# Mutating a nanobody against a STAS-like domain

The target is a STAS-like domain-containing protein from Comamonadaceae.

Target sequence: MMSLTQLSLHQLALGPSGQGSALGSRARAVGLRRQVEAALEEGSKVVLDFDGVQATQSFVDELIGVVVLERGPDVLRQVSFKRCSTDMKAIVSFVVSDRAKQHLASLA

Starting nanobody, numbered sequentially along the chain: QVQLQESGGGLVQAGGSLRLSCAASGTGLFTLIMGWYRQAPGKEREFVAAIRFSGSTAYADSVKGRFTISRDNAKNTVYLQMNSLKPEDTAVYYCAVEAYLFSDSRAERYWGQGTQVTVSS

The predicted pose of the binder on its target:
Amino acid sequence: MMSLTQLSLHQLALGPSGQGSALGSRARAVGLRRQVEAALEEGSKVVLDFDGVQATQSFVDELIGVVVLERGPDVLRQVSFKRCSTDMKAIVSFVVSDRAKQHLASLA
Amino acid sequence: QVQLQESGGGLVQAGGSLRLSCAASGTGLFTLIMGWYRQAPGKEREFVAAIRFSGSTAYADSVKGRFTISRDNAKNTVYLQMNSLKPEDTAVYYCAVEAYLFSDSRAERYWGQGTQVTVSS
Repeated sequence: MMSLTQLSLHQLALGPSGQGSALGSRARAVGLRRQVEAALEEGSKVVLDFDGVQATQSFVDELIGVVVLERGPDVLRQVSFKRCSTDMKAIVSFVVSDRAKQHLASLA
Repeated sequence: QVQLQESGGGLVQAGGSLRLSCAASGTGLFTLIMGWYRQAPGKEREFVAAIRFSGSTAYADSVKGRFTISRDNAKNTVYLQMNSLKPEDTAVYYCAVEAYLFSDSRAERYWGQGTQVTVSS
């Protein structure tokens, strides 16, 4: 039996303040990334739910790109990206592919 | 959704070499593992070799030292260099690709249609 960790991004992806939005978004992405990392360490599946979310590339990179860079693309076996718009799918795909290439380069 | 294009099979004399290729294509796809299985007449399909995105490889004991698997991540293409071929290597060789599709958020295994390799004495 595999545990499931679901993170709903629509409640957390938009900061409450316009001035702190970019910095607040990074801090929120780091917090969410730590939850992703904890779930992966436990062998749990992680669901990232993008319903109603239009996140920047930098937010996506901090959230999951860093994880792929550090651990490699095999983490995708435990990660699902739900309810992404077409634009969000393109961003996620690009970030994951780019960081997977960097992970490989770091092993050399 | 995922398309696999295999090439490189054929007839070769024992001791010879062949190089198989398999290219994976599709929208929003990431290839995690690429590899080869083979099936001789009257036998079950058996593992030959696999390579991860990282370059990490695994080989069946019967082919170690003779076959080399490699991949080009930019082209989503896997290659099998088969040297010192023996009649026992005669089989249909199937490309196997485990790919993650972002549209479905799951990794699944896809199979090629197979390419015949025949090694004559």

All structures and binding changes here are a computational model's predictions, not observations.

## Round 1: L32Q+F102T

Is there reason to worry that L32Q+F102T might wreck binding? Yes, binding is predicted to worsen sharply. In the starting binder, Leu32 in CDR1 rests against the target's Pro73 and Arg77, and Phe102 in CDR3 against its Phe81 and Val92. The variant has no dependable modelled placement. Both mutations put polar groups where nonpolar ones made contact, so either could be responsible.

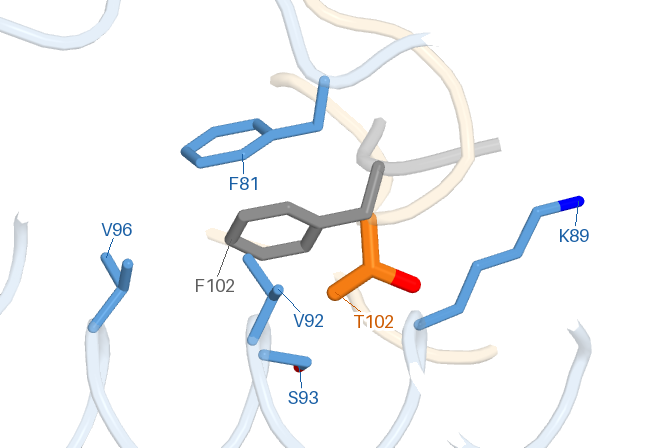
F102T, overlaid on the earlier design's pose near target Phe81 and Val92, with the old side chain gray, the new one orange and target residues blue. Each close-up shows one of several predicted models, with close polar atoms joined by dashes; the discussion ignores those that don't recur across predictions.

## Round 2: S54N

Does S54N improve the binder's affinity? No, predicted affinity drops. Ser54 in CDR2 only grazes the target's Leu104, and with asparagine the model cannot settle on a binding position. A larger polar side chain may sit poorly beside that leucine.

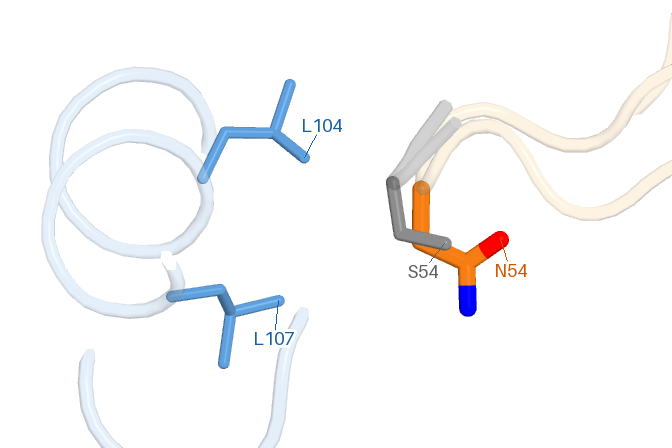
S54N near target Leu104 and Leu107.

## Round 3: F53Y

How would you describe the impact of F53Y on binding? Negligible, according to the prediction. Phe53 in CDR2 lies against the target's helical residues Pro73, Ala100, Lys101 and Leu104, and tyrosine keeps all but Lys101. Elsewhere, binder Leu32 trades target Arg77 for Leu76, and binder Ser105 meets target Phe81. The ring seems to do the same job with a hydroxyl attached. The starting nanobody remains the best design so far.

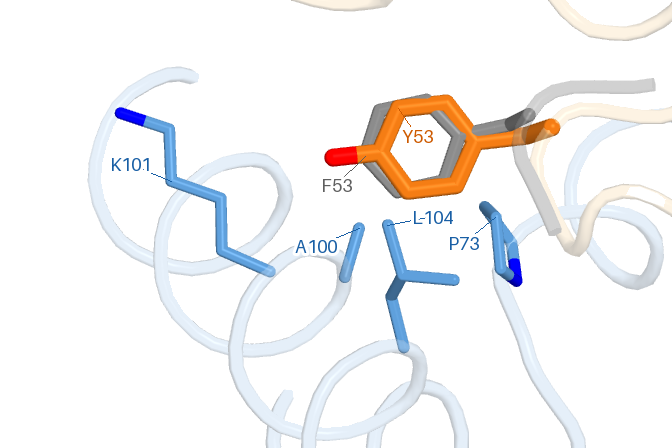
F53Y with target Pro73, Ala100, Lys101 and Leu104.

## Round 4: E98Q+S103Y

True or false: E98Q+S103Y would cost the binder some of its binding. True, the model predicts a loss. Both positions are in CDR3, where Glu98 forms a salt bridge with the target's Arg77 and Ser103 makes no lasting contact. The variant's placement is uncertain. Neutral glutamine cannot keep the charge pairing, a plausible cause, but the bulky new tyrosine may also contribute.

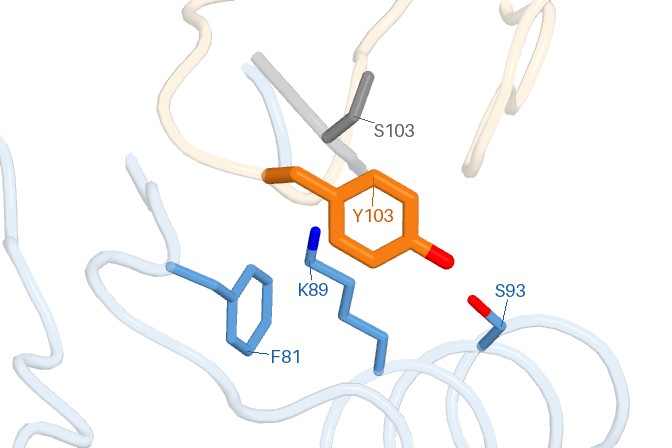
S103Y near target Phe81, Lys89 and Ser93.

## Round 5: F102Y

Would F102Y make the binder worse or better? Much worse, in the model. The binder's Phe102 nestles against target Phe81, on a strand, and Val92, on a helix, whereas the tyrosine variant yields no reliable complex. The only addition is a hydroxyl, which suggests that this spot lacks either room or a hydrogen-bond partner for it.

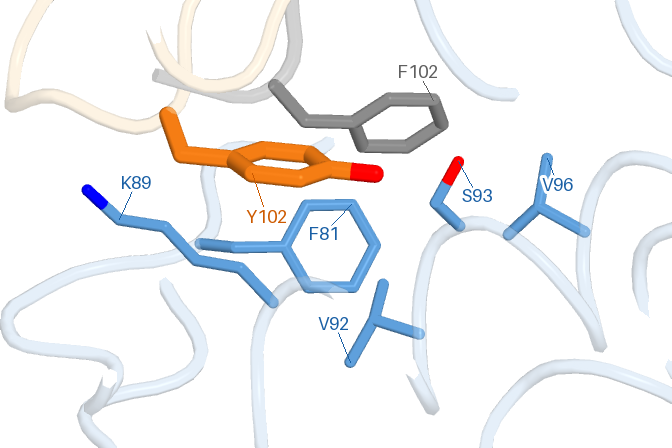
F102Y with target Phe81, Lys89, Val92, Ser93 and Val96.

## Round 6: Y100W

What does Y100W do to the binder's recognition of the target? Predicted recognition looks essentially the same. Tyr100 in CDR3 brushes the target's Leu76, Val79 and Ser80, while tryptophan leans on its Lys45, Arg77 and Ser80. There appears to be space for a larger ring, but the changed contacts bring no clear advantage, and Tyr100 stays.

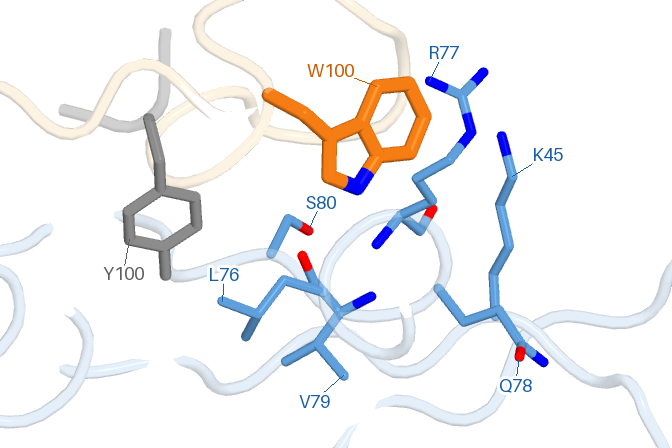
Y100W, with the old binder overlaid on the new pose, near target Lys45, Leu76, Arg77, Val79 and Ser80.

## Round 7: R52K+F102P

Should we fear for binding with R52K+F102P? Yes, it is expected to deteriorate badly. Arg52 in CDR2 forms a salt bridge with the target's Asp74, and binder Phe102 covers target Phe81 and Val92. After the mutations, no convincing arrangement emerges. Lysine keeps the charge with a different reach, while proline removes the aromatic ring and constrains the loop. Their effects cannot be separated.

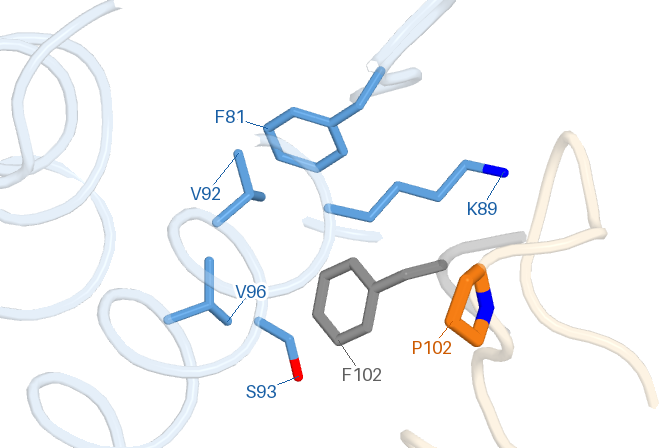
F102P, overlaid on the earlier design's pose, near target Phe81, Val92 and Val96.

## Round 8: F53D

Can F53D raise affinity for the target? No, computed affinity falls steeply. The binder's Phe53 spans a largely nonpolar surface from target Pro73 to Leu104, and the aspartate variant cannot be placed with confidence. A short, charged side chain probably covers that surface poorly and is costly to remove from water, even with target Lys101 nearby.

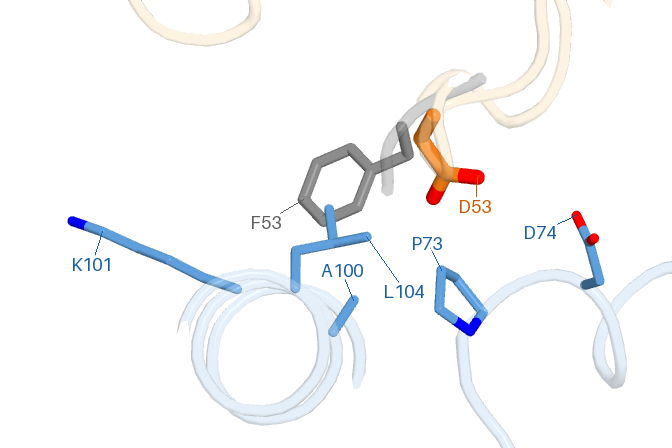
F53D with target Pro73, Asp74, Ala100, Lys101 and Leu104.

## Round 9: F30Y+F53W

What impact is F30Y+F53W likely to have? A strongly negative one, the model predicts. Phe30 in CDR1 sits against the target's Leu76 and Ser97, and binder Phe53 against the patch around target Pro73 and Ala100. With both rings enlarged, the binding position is undetermined. Crowding is a reasonable guess, but neither mutation can be blamed individually.

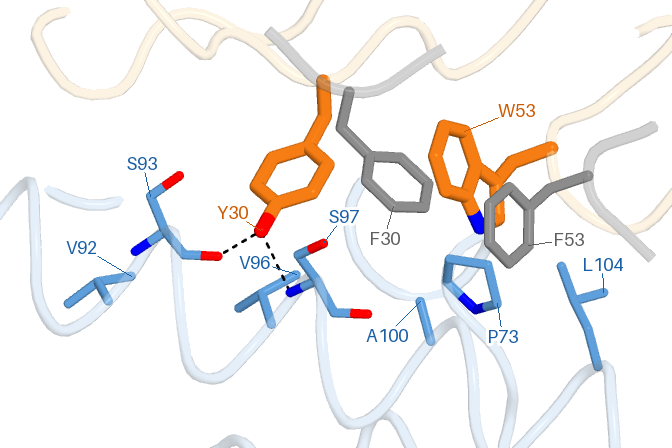
F30Y+F53W near target Pro73, Val96, Ser97, Ala100 and Leu104.

## Round 10: F102I

True or false: F102I gives up some binding. True, and the predicted loss is large. The binder's Phe102 contacts target Phe81 and Val92, but isoleucine leaves the model without a trustworthy complex. Being hydrophobic is apparently not enough. Taken with the tyrosine result, this points to a need for a flat, wholly nonpolar ring.

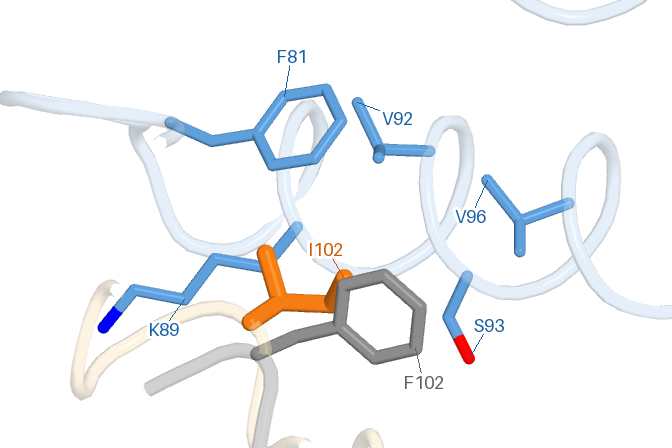
F102I with target Phe81, Val92, Ser93 and Val96.

## Round 11: S54G+F102D

Does S54G+F102D leave the binder worse off or better off? Far worse off, by prediction. Binder Ser54 lightly touches target Leu104 and binder Phe102 meets target Phe81 and Val92, while the variant has no well-defined placement. A charge on that nonpolar patch is the natural suspect, given the other results at position 102, but glycine's flexibility may matter too.

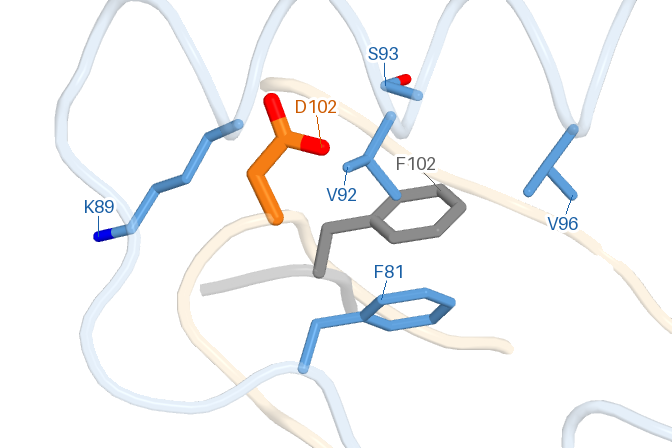
F102D, overlaid on the earlier design's pose, near target Phe81, Lys89 and Val92.

## Round 12: F53Y+S54A

How does F53Y+S54A affect recognition of the target? Predicted recognition improves. The binder's Tyr53 again keeps target Pro73, Ala100 and Leu104 and lets go of Lys101, and binder Leu32 again shifts from target Arg77 to Leu76. Where binder Ser54 skimmed only target Leu104, alanine also brushes His103 and Leu107.

Since F53Y alone changes little, the gain probably comes from alanine, by itself or in partnership with tyrosine. A small nonpolar group plausibly suits these leucines better than serine or asparagine does. This becomes the best design so far, and both mutations carry forward.

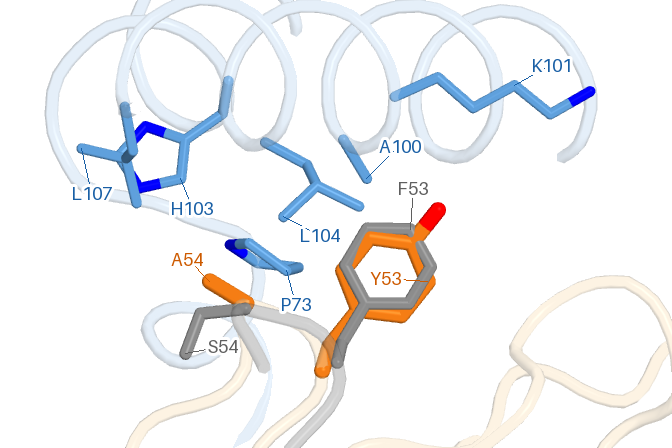
F53Y+S54A with target Pro73, Ala100, Lys101, His103, Leu104 and Leu107.

## Round 13: F102Y

Might F102Y damage binding in this new background? Yes, a severe decline is predicted. In the best design so far, Phe102 touches the target's Phe81, Val92, Ser93 and Val96. Tyrosine once more leaves the complex unresolved, so the changes in CDR2 do not appear to make its hydroxyl any more welcome.

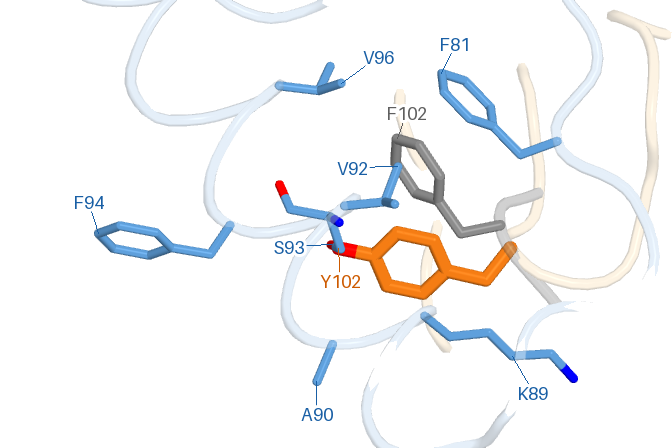
F102Y, overlaid on the earlier design's pose, near target Phe81, Val92, Ser93 and Val96.

## Round 14: Y53L

Does affinity benefit from Y53L? No, modelled affinity drops a long way. The binder's Tyr53 lies across target Pro73, Ala100 and Leu104, and with leucine no credible binding position is found. Phenylalanine and tyrosine both serve here while leucine and aspartate do not, suggesting that the surface needs the broad face of an aromatic ring.

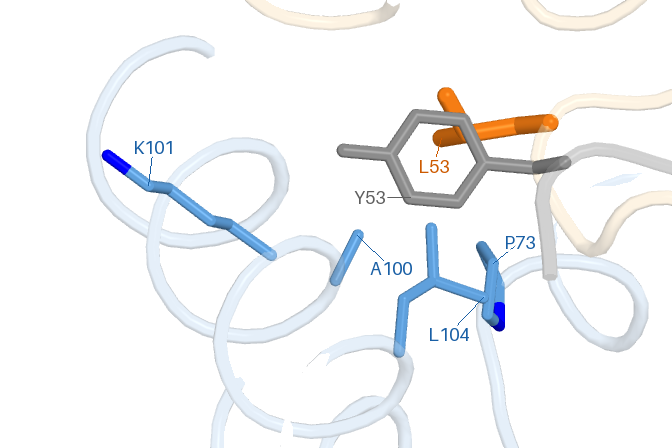
Y53L with target Pro73, Ala100, Lys101 and Leu104.

## Round 15: I33K

How would you rate the effect of I33K on binding? Positive, as computed. Ile33 in CDR1 rests against the target's Arg77, and lysine puts a positive charge close to that arginine, which would ordinarily be unfavorable. Meanwhile, binder Ser105 gains contact with target Ser80. A small adjustment of CDR3 might help, but the local contacts do not explain the gain. Lys33 joins the best design so far.

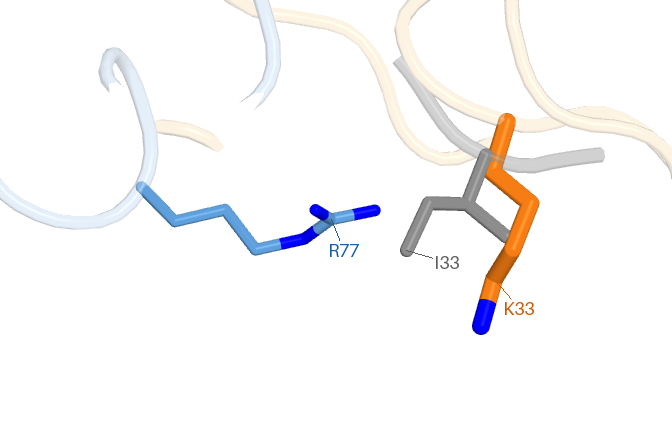
I33K beside target Arg77.

## Round 16: E108Y

True or false: E108Y would sacrifice some binding. False; the binder is predicted to gain. Neither glutamate nor tyrosine at this CDR3 position keeps up a contact with the target, and binder Tyr53 loses its contact with target Leu104. The contacts therefore offer no explanation, although an indirect effect on loop shape or overall charge is possible. Tyr108 is carried forward.

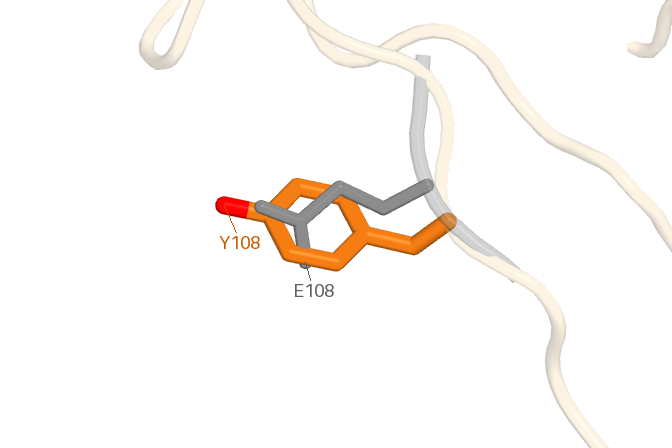
E108Y, with no target residue close enough to be drawn.

## Round 17: A58S

Would A58S make the binder weaker or stronger? Neither, the prediction says. This CDR2 position has no persistent contact with the target as alanine or as serine, so the added hydroxyl probably has little to act on. The best design so far keeps Ala58.

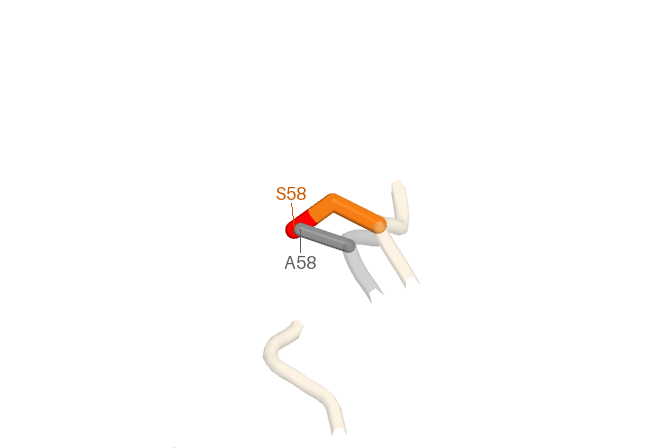
A58S, with no target residue near enough to be shown.

## The final design

The best design overall carries I33K+F53Y+S54A+E108Y. It is predicted to bind far better than the starting nanobody, though confidence in its modelled interface is only moderate.

Final sequence: QVQLQESGGGLVQAGGSLRLSCAASGTGLFTLKMGWYRQAPGKEREFVAAIRYAGSTAYADSVKGRFTISRDNAKNTVYLQMNSLKPEDTAVYYCAVEAYLFSDSRAYRYWGQGTQVTVSS

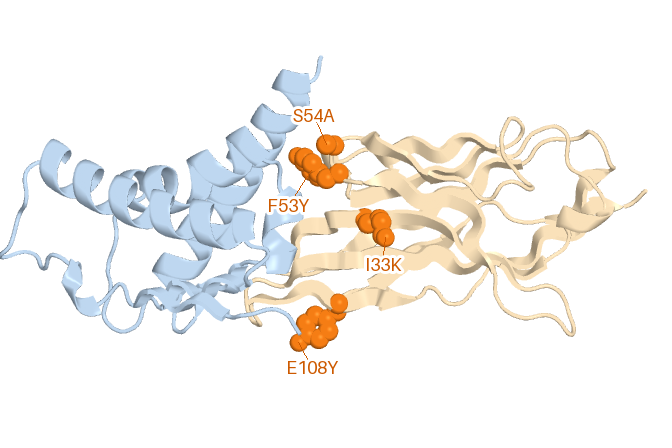
The whole final complex, with the target pale blue, the binder pale orange and side chains that differ from the start as orange spheres.

## What this target wants from a binder

The predictions favor aromatic rings on the target's nonpolar patches. Binder position 102, which ends up against target Val92, Ser93 and Val96, calls for phenylalanine: even tyrosine and isoleucine fare badly. Position 53, over target Pro73 and Ala100, accepts phenylalanine or tyrosine, but leucine and aspartate are best avoided. Beside it, small nonpolar alanine is favored at position 54, at least with Tyr53, and asparagine is disfavored.

The binder's Phe30 and Leu32 cover target Pro73 and Leu76, while its Arg52 and Glu98 form salt bridges with target Asp74 and Arg77, respectively. Keeping them is the cautious choice, although each is changed only alongside another mutation, so its own importance is uncertain.

Along the target's strand, binder Tyr100 hydrogen-bonds to the backbone of Val79, and binder Ser105 hydrogen-bonds with Ser80 and the backbone of Phe81. Position 100 also tolerates tryptophan. Finally, the predictions favor the binder's Lys33 and Tyr108, for reasons the contacts do not reveal, so neither offers a rule to apply elsewhere.